The target is the type IV toxin-antitoxin system AbiEi family antitoxin from Adlercreutzia equolifaciens.

Target sequence: DQIPATRMVSGSSFVRVSTVGATMLDVAADPDLSGGLDNAATVIAELAWENNRFMDDVLTAAPAHSAAAVRRLGWILEHVAEIDGLDDLARASTKKGASPSYLSPNAPRGGSLNVRWNIFMNKEVDPDI

Starting antibody Fv, numbered sequentially along each chain: VH: QVQLVQSGAEVKKPGASVKVSCKASGYTFTDSTITWVRQAPGQGLEWMGWIRPYSGTTNYAQRLQGRVTMTTDTSTSTAYMELRSLRSDDTAVYYCARRVVPDDDDEEYHRYPWGQGTLVTVSS VL: DIQMTQSPSSLSASVGDRVTITCRASQSVNKNLNWYQQKPGKAPKLLISAASTLQSGVPSRFSGSGSGTDFTLTISSLQPDDFATYYCQQRFGLTHTFGQGTKLEIK

Folding the sequences together gives this model.
């Protein structure tokens, strides 16, 4: 599968040039790289607002990322960055599998199911933006 | 039923302040941004800013920076907009509005509700 | 701030006419563009979100199109209830600016 993605490897790093969309997906996949979910949401929203072609990049990179990454990114874009026009991304995220993901990978399980993104809302997101 | 009910009309003199309230019901108040918009008589809509009720984070229109303060009281599900140092060209109907999140389960209530508007008249 | 320019600023038309109203953004807003209808003395009513998503209860004669900087609201066959002022609004980034409005009047 062809991926315009960034990969981080501890010690012996191998780095590819990534697009803004691949970066957003990587941040959503592992919020701890940004210092937690609130900081990850801030990074994603700012990238979206600063890069007017981000959605093309996201849609190109999404097939190579996990269901959880795509679903977290989509929810954050829609609810934190207040980006409209995400129906194609939401559809792509649900095609990745029937089992729901969790908004936070590290918080206790629980929360209501967000059907549009197929994700449990197990943590409140409160970024400074 | 999602509702936004605003405080009543106000008459103010130049230099005064006004604080308009917007009481929300029918949804979880902290889930959605509240936006304030005004409309001077015979004019178009002017975006004033928004507030995120959970965090208290705000963003204001550049031309209102320094004169406007938006706050919320989550215990009463009420948003407030205060405009200071009033001028005659601040005469307008002031609206609060809620962004509809596309993924709410109640599709009948996915509309983008607006308050009824509050007329503020600034006259010498 | 992203500037939104509507065209035309006013328009006279007859019942049954096809009407188009355009909105241009000073920079790309992707599909983050809403269309509102406002009648005198009333709050604006959302017609279309995300450039093309028709809101519940809005007649199918209304449609929206566009992405990036250029957007169009179309009324395919104008009805008496459609005489109003129409506004576009971008919601990209931190500011959510409106166009200046288009007043649609009966000829």
């Amino acid at each position: 599968d062809q991926i315009p993605a960034t990969r981080m490897v501890s010690g012996s790093s191998f780095v590819r040039v990534s697009t803004v969309g691949a970066t957003m997906l990587d941040v959503a996949a592992d919020p701890d790289l940004s210092g937690g979910l609130d900081n990850a949401a801030t990074v994603i929203a700012e990238l979206a607002w600063e890069n007017n072609r981000f959605m093309d990049d996201v849609l190109t990179a999404a097939p190579a990322h996990s269901a959880a990454a795509v679903r977290r990114l989509g929810w954050i874009l829609e609810h934190v960055a207040e980006i409209d026009g995400l129906d194609d991304l939401a559809r792509a995220s649900t095609k990745k599998g029937a089992s729901p993901s969790y908004l936070s990978p590290n918080a206790p399980r629980g929360g209501s199911l967000n059907v549009r993104w197929n994700i449990f809302m197990n943590k409140e997101v409160d970024p400074d933006i | 039923q999602v509702q936004l009910v605003q405080s009543g009309a106000e008459v103010k003199k130049p230099g005064a302040s006004v604080k308009v309230s917007c009481k929300a019901s029918g949804y979880t108040f902290t889930d959605s941004t509240i936006t304030w918009v005004r409309q001077a008589p015979g004019q178009g809509l002017e975006w004033m800013g928004w507030i995120r009720p959970y965090s208290g984070t705000t963003n204001y229109a550049q031309r209102l920076q320094g004169r406007v303060t938006m706050t919320t009281d989550t215990s009463t599900s009420t948003a407030y907009m205060e405009l200071r140092s009033l001028r005659s060209d601040d005469t307008a109907v002031y609206y609060c509005a809620r962004r509809v999140v596309p993924d709410d389960d109640d599709e009948e209530y996915h509309r983008y509700p607006w308050g009824q508007g509050t007329l503020v008249t600034v006259s010498s | 701030d992203i500037q939104m320019t509507q065209s035309p600023s006013s328009l006279s038309a007859s019942v049954g006419d096809r009407v188009t109203i355009t909105c241009r953004a000073s920079q790309s807003v992707n599909k983050n563009l809403n269309w509102y209808q406002q009648k005198p003395g009333k709050a604006p009513k959302l017609l279309i979100s995300a450039a093309s998503t028709l809101q519940s209860g809005v007649p199918s004669r209304f449609s929206g199109s566009g992405s990036g900087t250029d957007f169009t609201l179309t009324i395919s066959s104008l009805q008496p209830d459609d005489f109003a002022t129409y506004y576009c609004q971008q919601r990209f980034g931190l500011t959510h600016t409106f166009g200046q409005g288009t007043k649609l009047e009966i000829k």

All structures and effects described here come from computational prediction, and none has been confirmed by experiment.

## Trial 1: heavy-chain H110Y

Heavy-chain H110, in CDR-H3, has no steady contact with the target. What happens when it becomes tyrosine?

The variant is predicted to bind much more tightly than the start and becomes the incumbent, the best design so far. Y110 hydrogen-bonds to target E78 and packs against E78 and D84. Heavy-chain Y112 also gains a hydrogen bond to target D84, and light-chain N32 one to the target's E82 backbone. The larger ring probably fills unused space and steadies its neighbours.

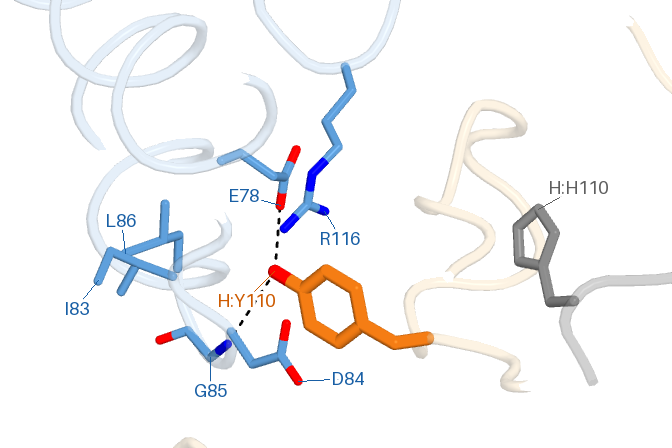
Heavy-chain H110Y near target E78, D84 and R116, with the old side chain in gray overlaid on the new pose, the new one in orange and target residues in blue. Each close-up shows one of several predicted models, with close polar atoms joined by dashes; the text counts only contacts that most of the models share.

## Trial 2: light-chain F92Y

Light-chain F92, in CDR-L3, rests against target W49, F54 and I83. What does adding a hydroxyl do?

The swap is predicted to be neutral and is not kept. Y92 hydrogen-bonds to the target's A48 backbone but loses F54, while light-chain L94 loses target W49. The new bond may simply offset the lost packing.

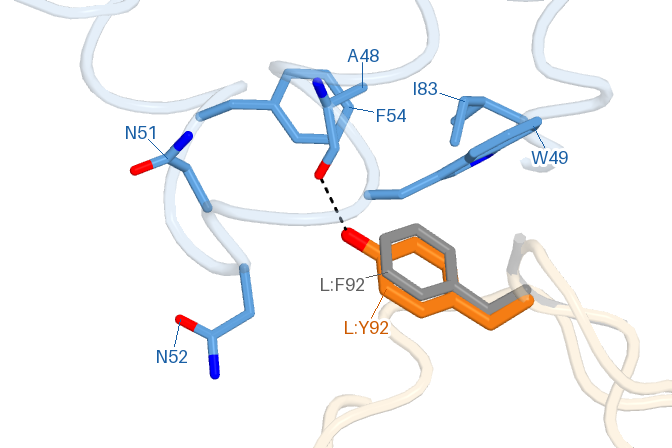
Light-chain F92Y beside target A48, W49, F54 and I83.

## Trial 3: heavy-chain Y112R

Heavy-chain Y112, in CDR-H3, hydrogen-bonds to target D84. How does arginine fare opposite this acid?

It is predicted to be strongly deleterious, and Y112 stays. The variant cannot be placed reliably on the target, so its contacts are unknown. Perhaps the rigid ring supports the loop in a way that a flexible, charged side chain cannot.

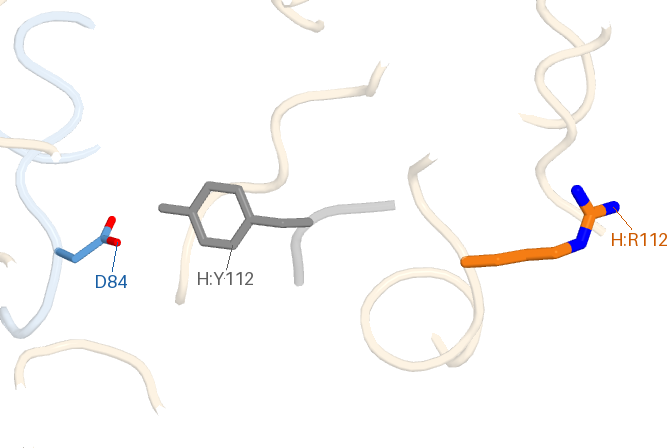
Heavy-chain Y112R and target D84, overlaid on the incumbent's pose.

## Trial 4: heavy-chain D105M

Heavy-chain D105, in CDR-H3, only grazes target V115. Does methionine make a difference?

Predicted binding is essentially unchanged, so the incumbent stands. M105 merely brushes target R116. The position seems too peripheral for a hydrophobic side chain to bury much surface.

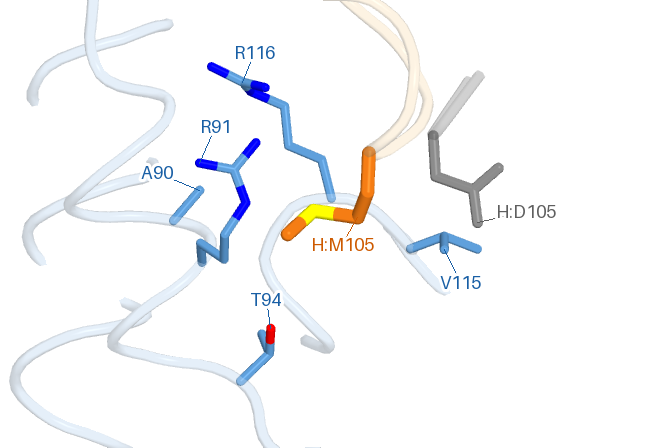
Heavy-chain D105M near target V115 and R116.

## Trial 5: light-chain N30W

Light-chain N30, in CDR-L1, makes glancing contact with target F54, M55 and I83. What follows from a swap to tryptophan?

This design is predicted to bind more tightly and takes over as the incumbent. W30 packs against target F54 and M55 and hydrogen-bonds to the D84 backbone. The indole likely covers a hydrophobic patch that asparagine could hardly reach, while still offering an NH donor.

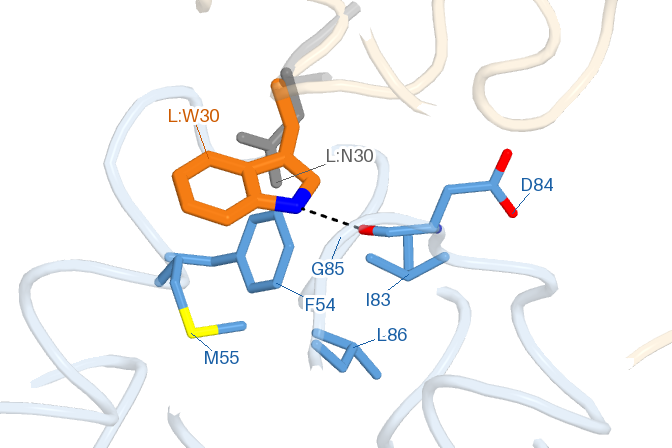
Light-chain N30W among target F54, M55, I83 and D84.

## Trial 6: heavy-chain D104F

Heavy-chain D104, in CDR-H3, lies at the edge of target V115. What does phenylalanine do here?

The predicted effect is neutral, and the swap is dropped. F104 finds no lasting contact, although heavy-chain E108 gains a salt bridge to target R91. As with its neighbour at 105, added hydrophobicity appears to have little to settle against.

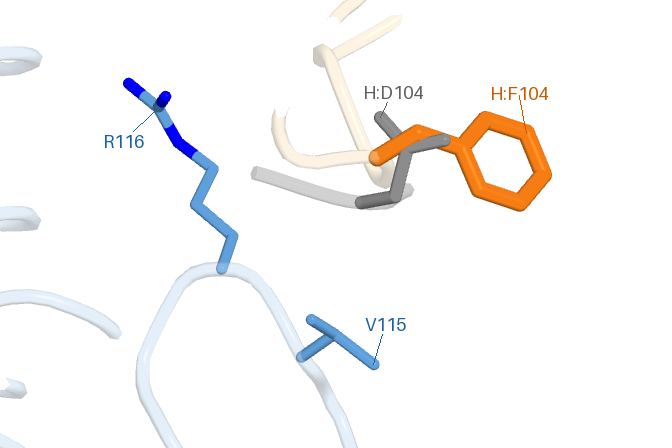
Heavy-chain D104F near target V115 and R116.

## Trial 7: heavy-chain T33S

Heavy-chain T33, in CDR-H1, packs against target E82 and hydrogen-bonds to it through both backbone and side chain. What comes of removing its methyl group?

The variant is predicted to bind more weakly, so T33 remains. Serine keeps both hydrogen bonds but loses the packing. Light-chain N32 also loses its bond to the target's E82 backbone, while heavy-chain Y54 gains contact with target D126. The methyl probably improves the fit around E82 and holds the hydroxyl in position.

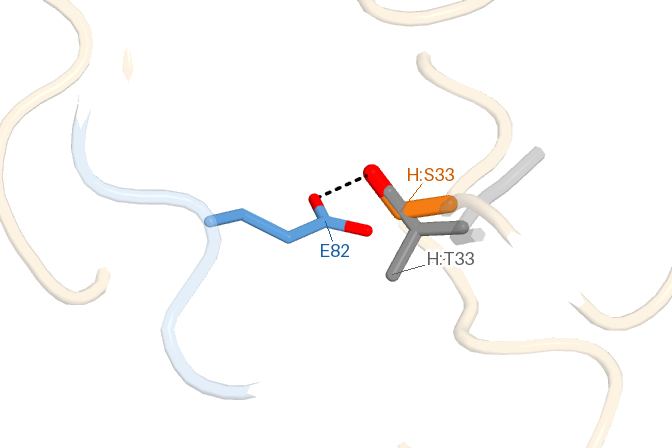
Heavy-chain T33S beside target E82.

## Trial 8: heavy-chain Y110F

In the incumbent, heavy-chain Y110 hydrogen-bonds to target E78, R116 and the G85 backbone, and packs against E78 and D84. How does the ring fare without its hydroxyl?

The swap is predicted to be neutral, and tyrosine is retained. F110 keeps only the packing on target E78. Since the hydrogen bonds can go at no clear cost, the advantage over histidine probably comes from the larger, less polar ring.

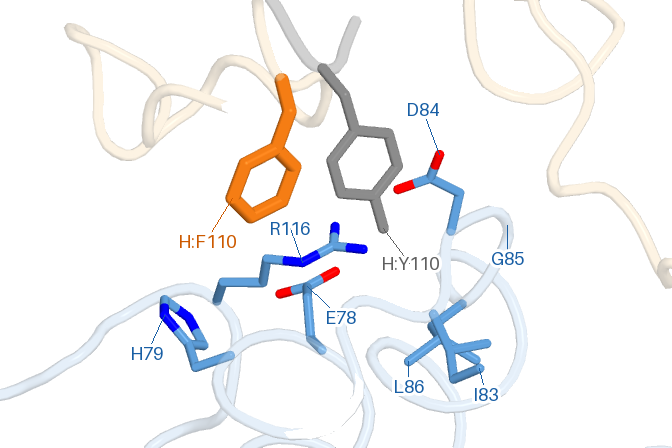
Heavy-chain Y110F with target E78, D84, G85 and R116.

## Trial 9: heavy-chain T57H and light-chain N32Y

Heavy-chain T57, in CDR-H2, touches target I129. Light-chain N32, in CDR-L1, hydrogen-bonds to the target backbone at E82 and D84 and packs against I83 and D84. What happens with histidine at the first and tyrosine at the second?

Together they are predicted to bind far more weakly, and neither is kept. H57 hydrogen-bonds to the target's P127 backbone and packs against D128 and I129. Y32 retains only I83, and light-chain W30 loses its bond to the target's D84 backbone. Disruption around position 32 is a plausible cause, but the two swaps cannot be separated.

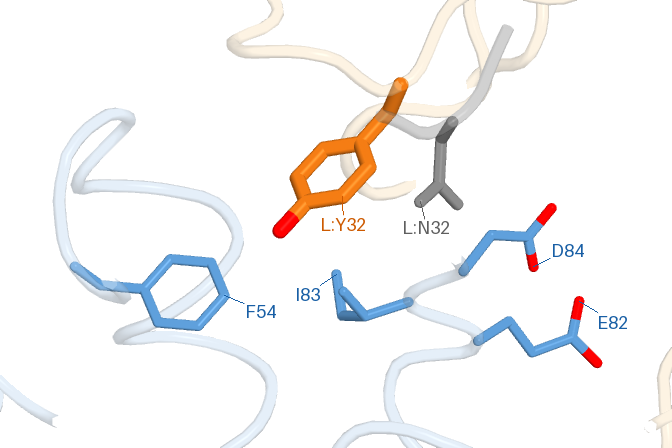
Light-chain N32Y with target F54, E82, I83 and D84.

## Trial 10: heavy-chain R99K

Heavy-chain R99, in CDR-H3, forms a salt bridge with target D84, packs against E82 and hydrogen-bonds to the E78 and I83 backbones. How does lysine compare?

It is predicted to bind about as well, leaving the incumbent in place. K99 keeps only the salt bridge, which suggests that the positive charge matters more than arginine's additional contacts.

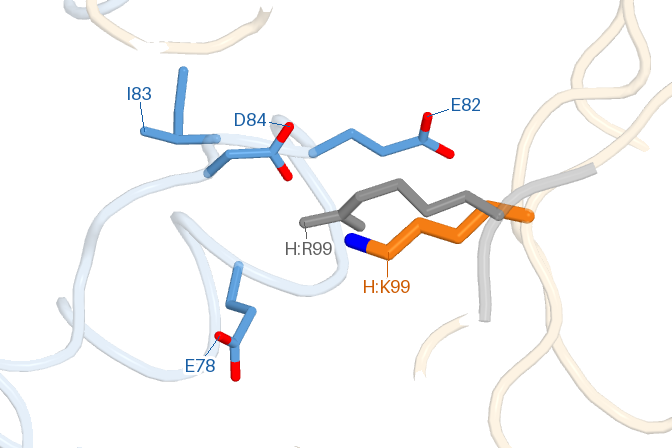
Heavy-chain R99K among target E78, E82, I83 and D84.

## Trial 11: light-chain N32L

Light-chain N32 packs against target I83 and D84 and bonds to the E82 and D84 backbones. What does leucine, similar in size but nonpolar, do there?

The swap is predicted to be deleterious and is discarded. L32 preserves the packing but cannot make either hydrogen bond. Light-chain W30 loses its backbone bond too, and light-chain F92 loses target I83, though light-chain R91 gains a salt bridge to target D84. This stretch of target backbone seems to favor a compact polar partner, which would also fit the result with tyrosine.

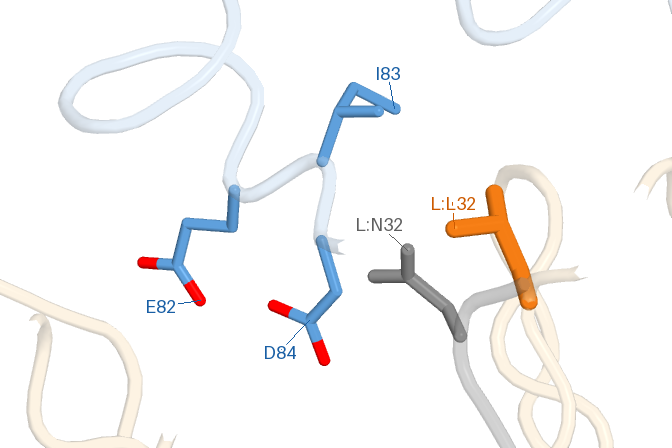
Light-chain N32L against target E82, I83 and D84.

## Trial 12: heavy-chain T57R and light-chain S28Y

Heavy-chain T57 touches target I129, and light-chain S28, in CDR-L1, touches target N52. What is the effect of arginine and tyrosine, respectively?

The pair is predicted to be neutral and is not carried forward. R57 forms a salt bridge with target E46 and packs against W49 and I129. Y28 packs against target N52 and R53 and hydrogen-bonds to D56. However, light-chain W30 and N32 each lose a bond to the target backbone, so gains at the rim may be cancelled at the centre.

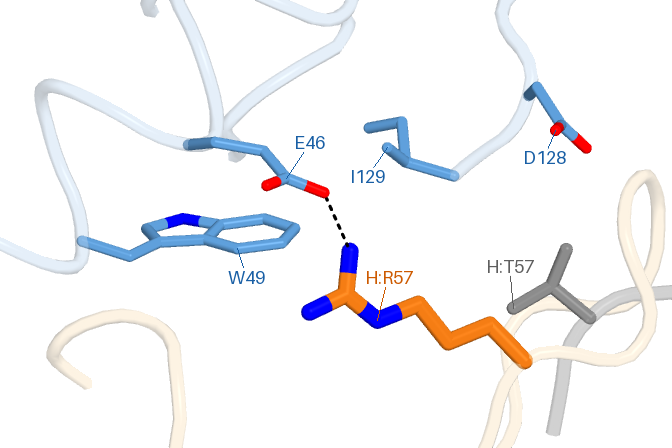
Heavy-chain T57R with target E46, W49, D128 and I129.

## Trial 13: heavy-chain R99L

Heavy-chain R99 reaches target E78, E82 and I83 and pairs with D84. How does leucine perform in its place?

Much weaker binding is predicted, and arginine stays. No dependable arrangement of the complex emerges. Given that lysine is tolerated, the likely problem is an acidic patch left without a countercharge.

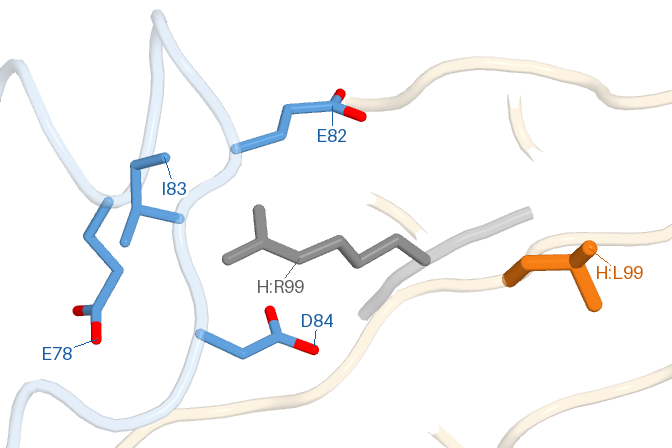
Heavy-chain R99L with target E78, E82, I83 and D84, overlaid on the incumbent's pose.

## Trial 14: heavy-chain E107S and light-chain L94F

Heavy-chain E107, in CDR-H3, has no steady target contact, while light-chain L94, in CDR-L3, packs against target W49. What happens when they become serine and phenylalanine?

The combination is predicted to be beneficial, and both swaps enter the incumbent. S107 remains out of contact, while F94 packs against target W49 and E50. Heavy-chain W50 also gains target W49, and heavy-chain D103 bonds to target N114, although light-chain N32 loses several contacts. Aromatic packing around W49 may help, as may one fewer negative charge near an acidic surface, but neither swap is tested alone.

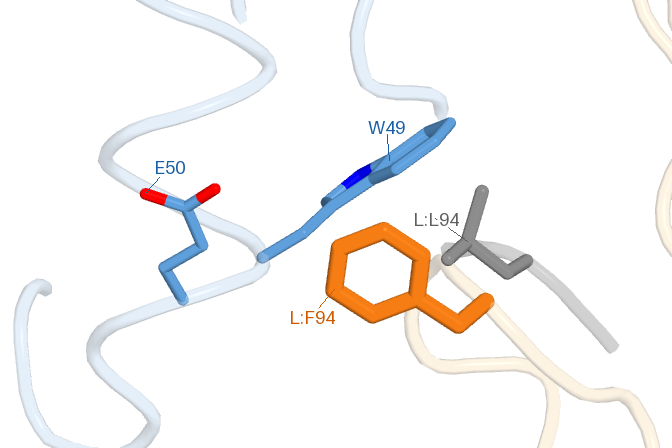
Light-chain L94F beside target W49 and E50.

## Trial 15: heavy-chain R99V

Heavy-chain R99 still pairs with target D84 and contacts E78, E82 and I83. What does the short, branched valine do?

This swap is predicted to be strongly deleterious and is set aside. As with leucine, the model gives no trustworthy complex. Both nonpolar residues lack the charge and reach that arginine and lysine share, which probably explains the pattern.

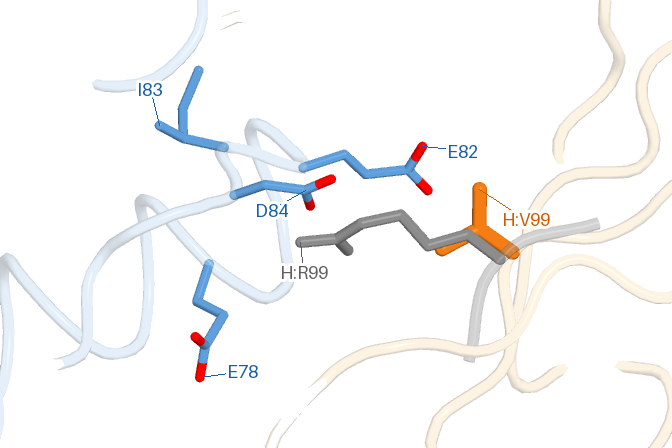
Heavy-chain R99V with target E78, E82, I83 and D84, overlaid on the incumbent's pose.

## Trial 16: light-chain F92Y

Light-chain F92 now packs against target W49, N52, F54 and I83. How does tyrosine fare with light-chain W30 and F94 present?

The prediction is again neutral, and F92 stays. Y92 keeps all four contacts and adds packing and a backbone hydrogen bond at target A48. Light-chain N32 regains contacts, while light-chain Q27 loses its bond to target N52. The contacts do not explain why these additions bring no gain.

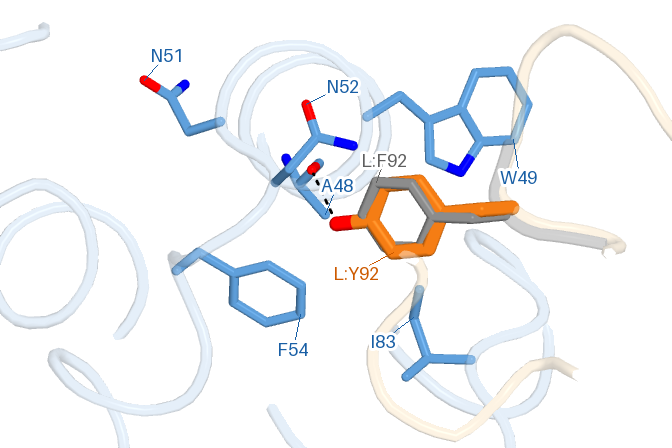
Light-chain F92Y with target A48, W49, N52, F54 and I83.

## The resulting design

The best design overall carries heavy-chain H110Y and E107S and light-chain N30W and L94F. It is predicted to bind much more tightly than the start, with a confidently modelled interface.

Final sequence: VH: QVQLVQSGAEVKKPGASVKVSCKASGYTFTDSTITWVRQAPGQGLEWMGWIRPYSGTTNYAQRLQGRVTMTTDTSTSTAYMELRSLRSDDTAVYYCARRVVPDDDDSEYYRYPWGQGTLVTVSS VL: DIQMTQSPSSLSASVGDRVTITCRASQSVWKNLNWYQQKPGKAPKLLISAASTLQSGVPSRFSGSGSGTDFTLTISSLQPDDFATYYCQQRFGFTHTFGQGTKLEIK

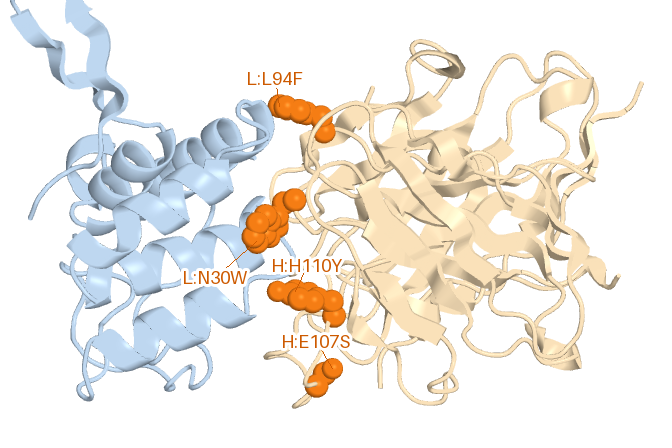
The whole final complex, with the target in pale blue, the binder in pale orange and side chains that differ from the start as orange spheres.

## What this target wants

The predictions favor a binder centred on the target's acidic stretch from E78 to D84. They call for a long, positive side chain at heavy-chain 99, either arginine or lysine, and a tyrosine or phenylalanine ring at heavy-chain 110. They also favor keeping heavy-chain Y112 against target D84, heavy-chain T33 against target E82, and the small polar light-chain N32 against the target backbone.

Next door, the hydrophobic surface of target W49, F54, M55 and I83 appears to suit aromatics: tryptophan at light-chain 30, phenylalanine or tyrosine at 92, and possibly phenylalanine at 94, whose predicted benefit is seen only together with heavy-chain E107S.

The predictions argue against nonpolar residues at heavy-chain 99, arginine at heavy-chain 112, serine at heavy-chain 33, and leucine or probably tyrosine at light-chain 32. Hydrophobic swaps at heavy-chain 104 and 105 offer no predicted gain, and extra hydrogen bonds or rim contacts do not by themselves promise one.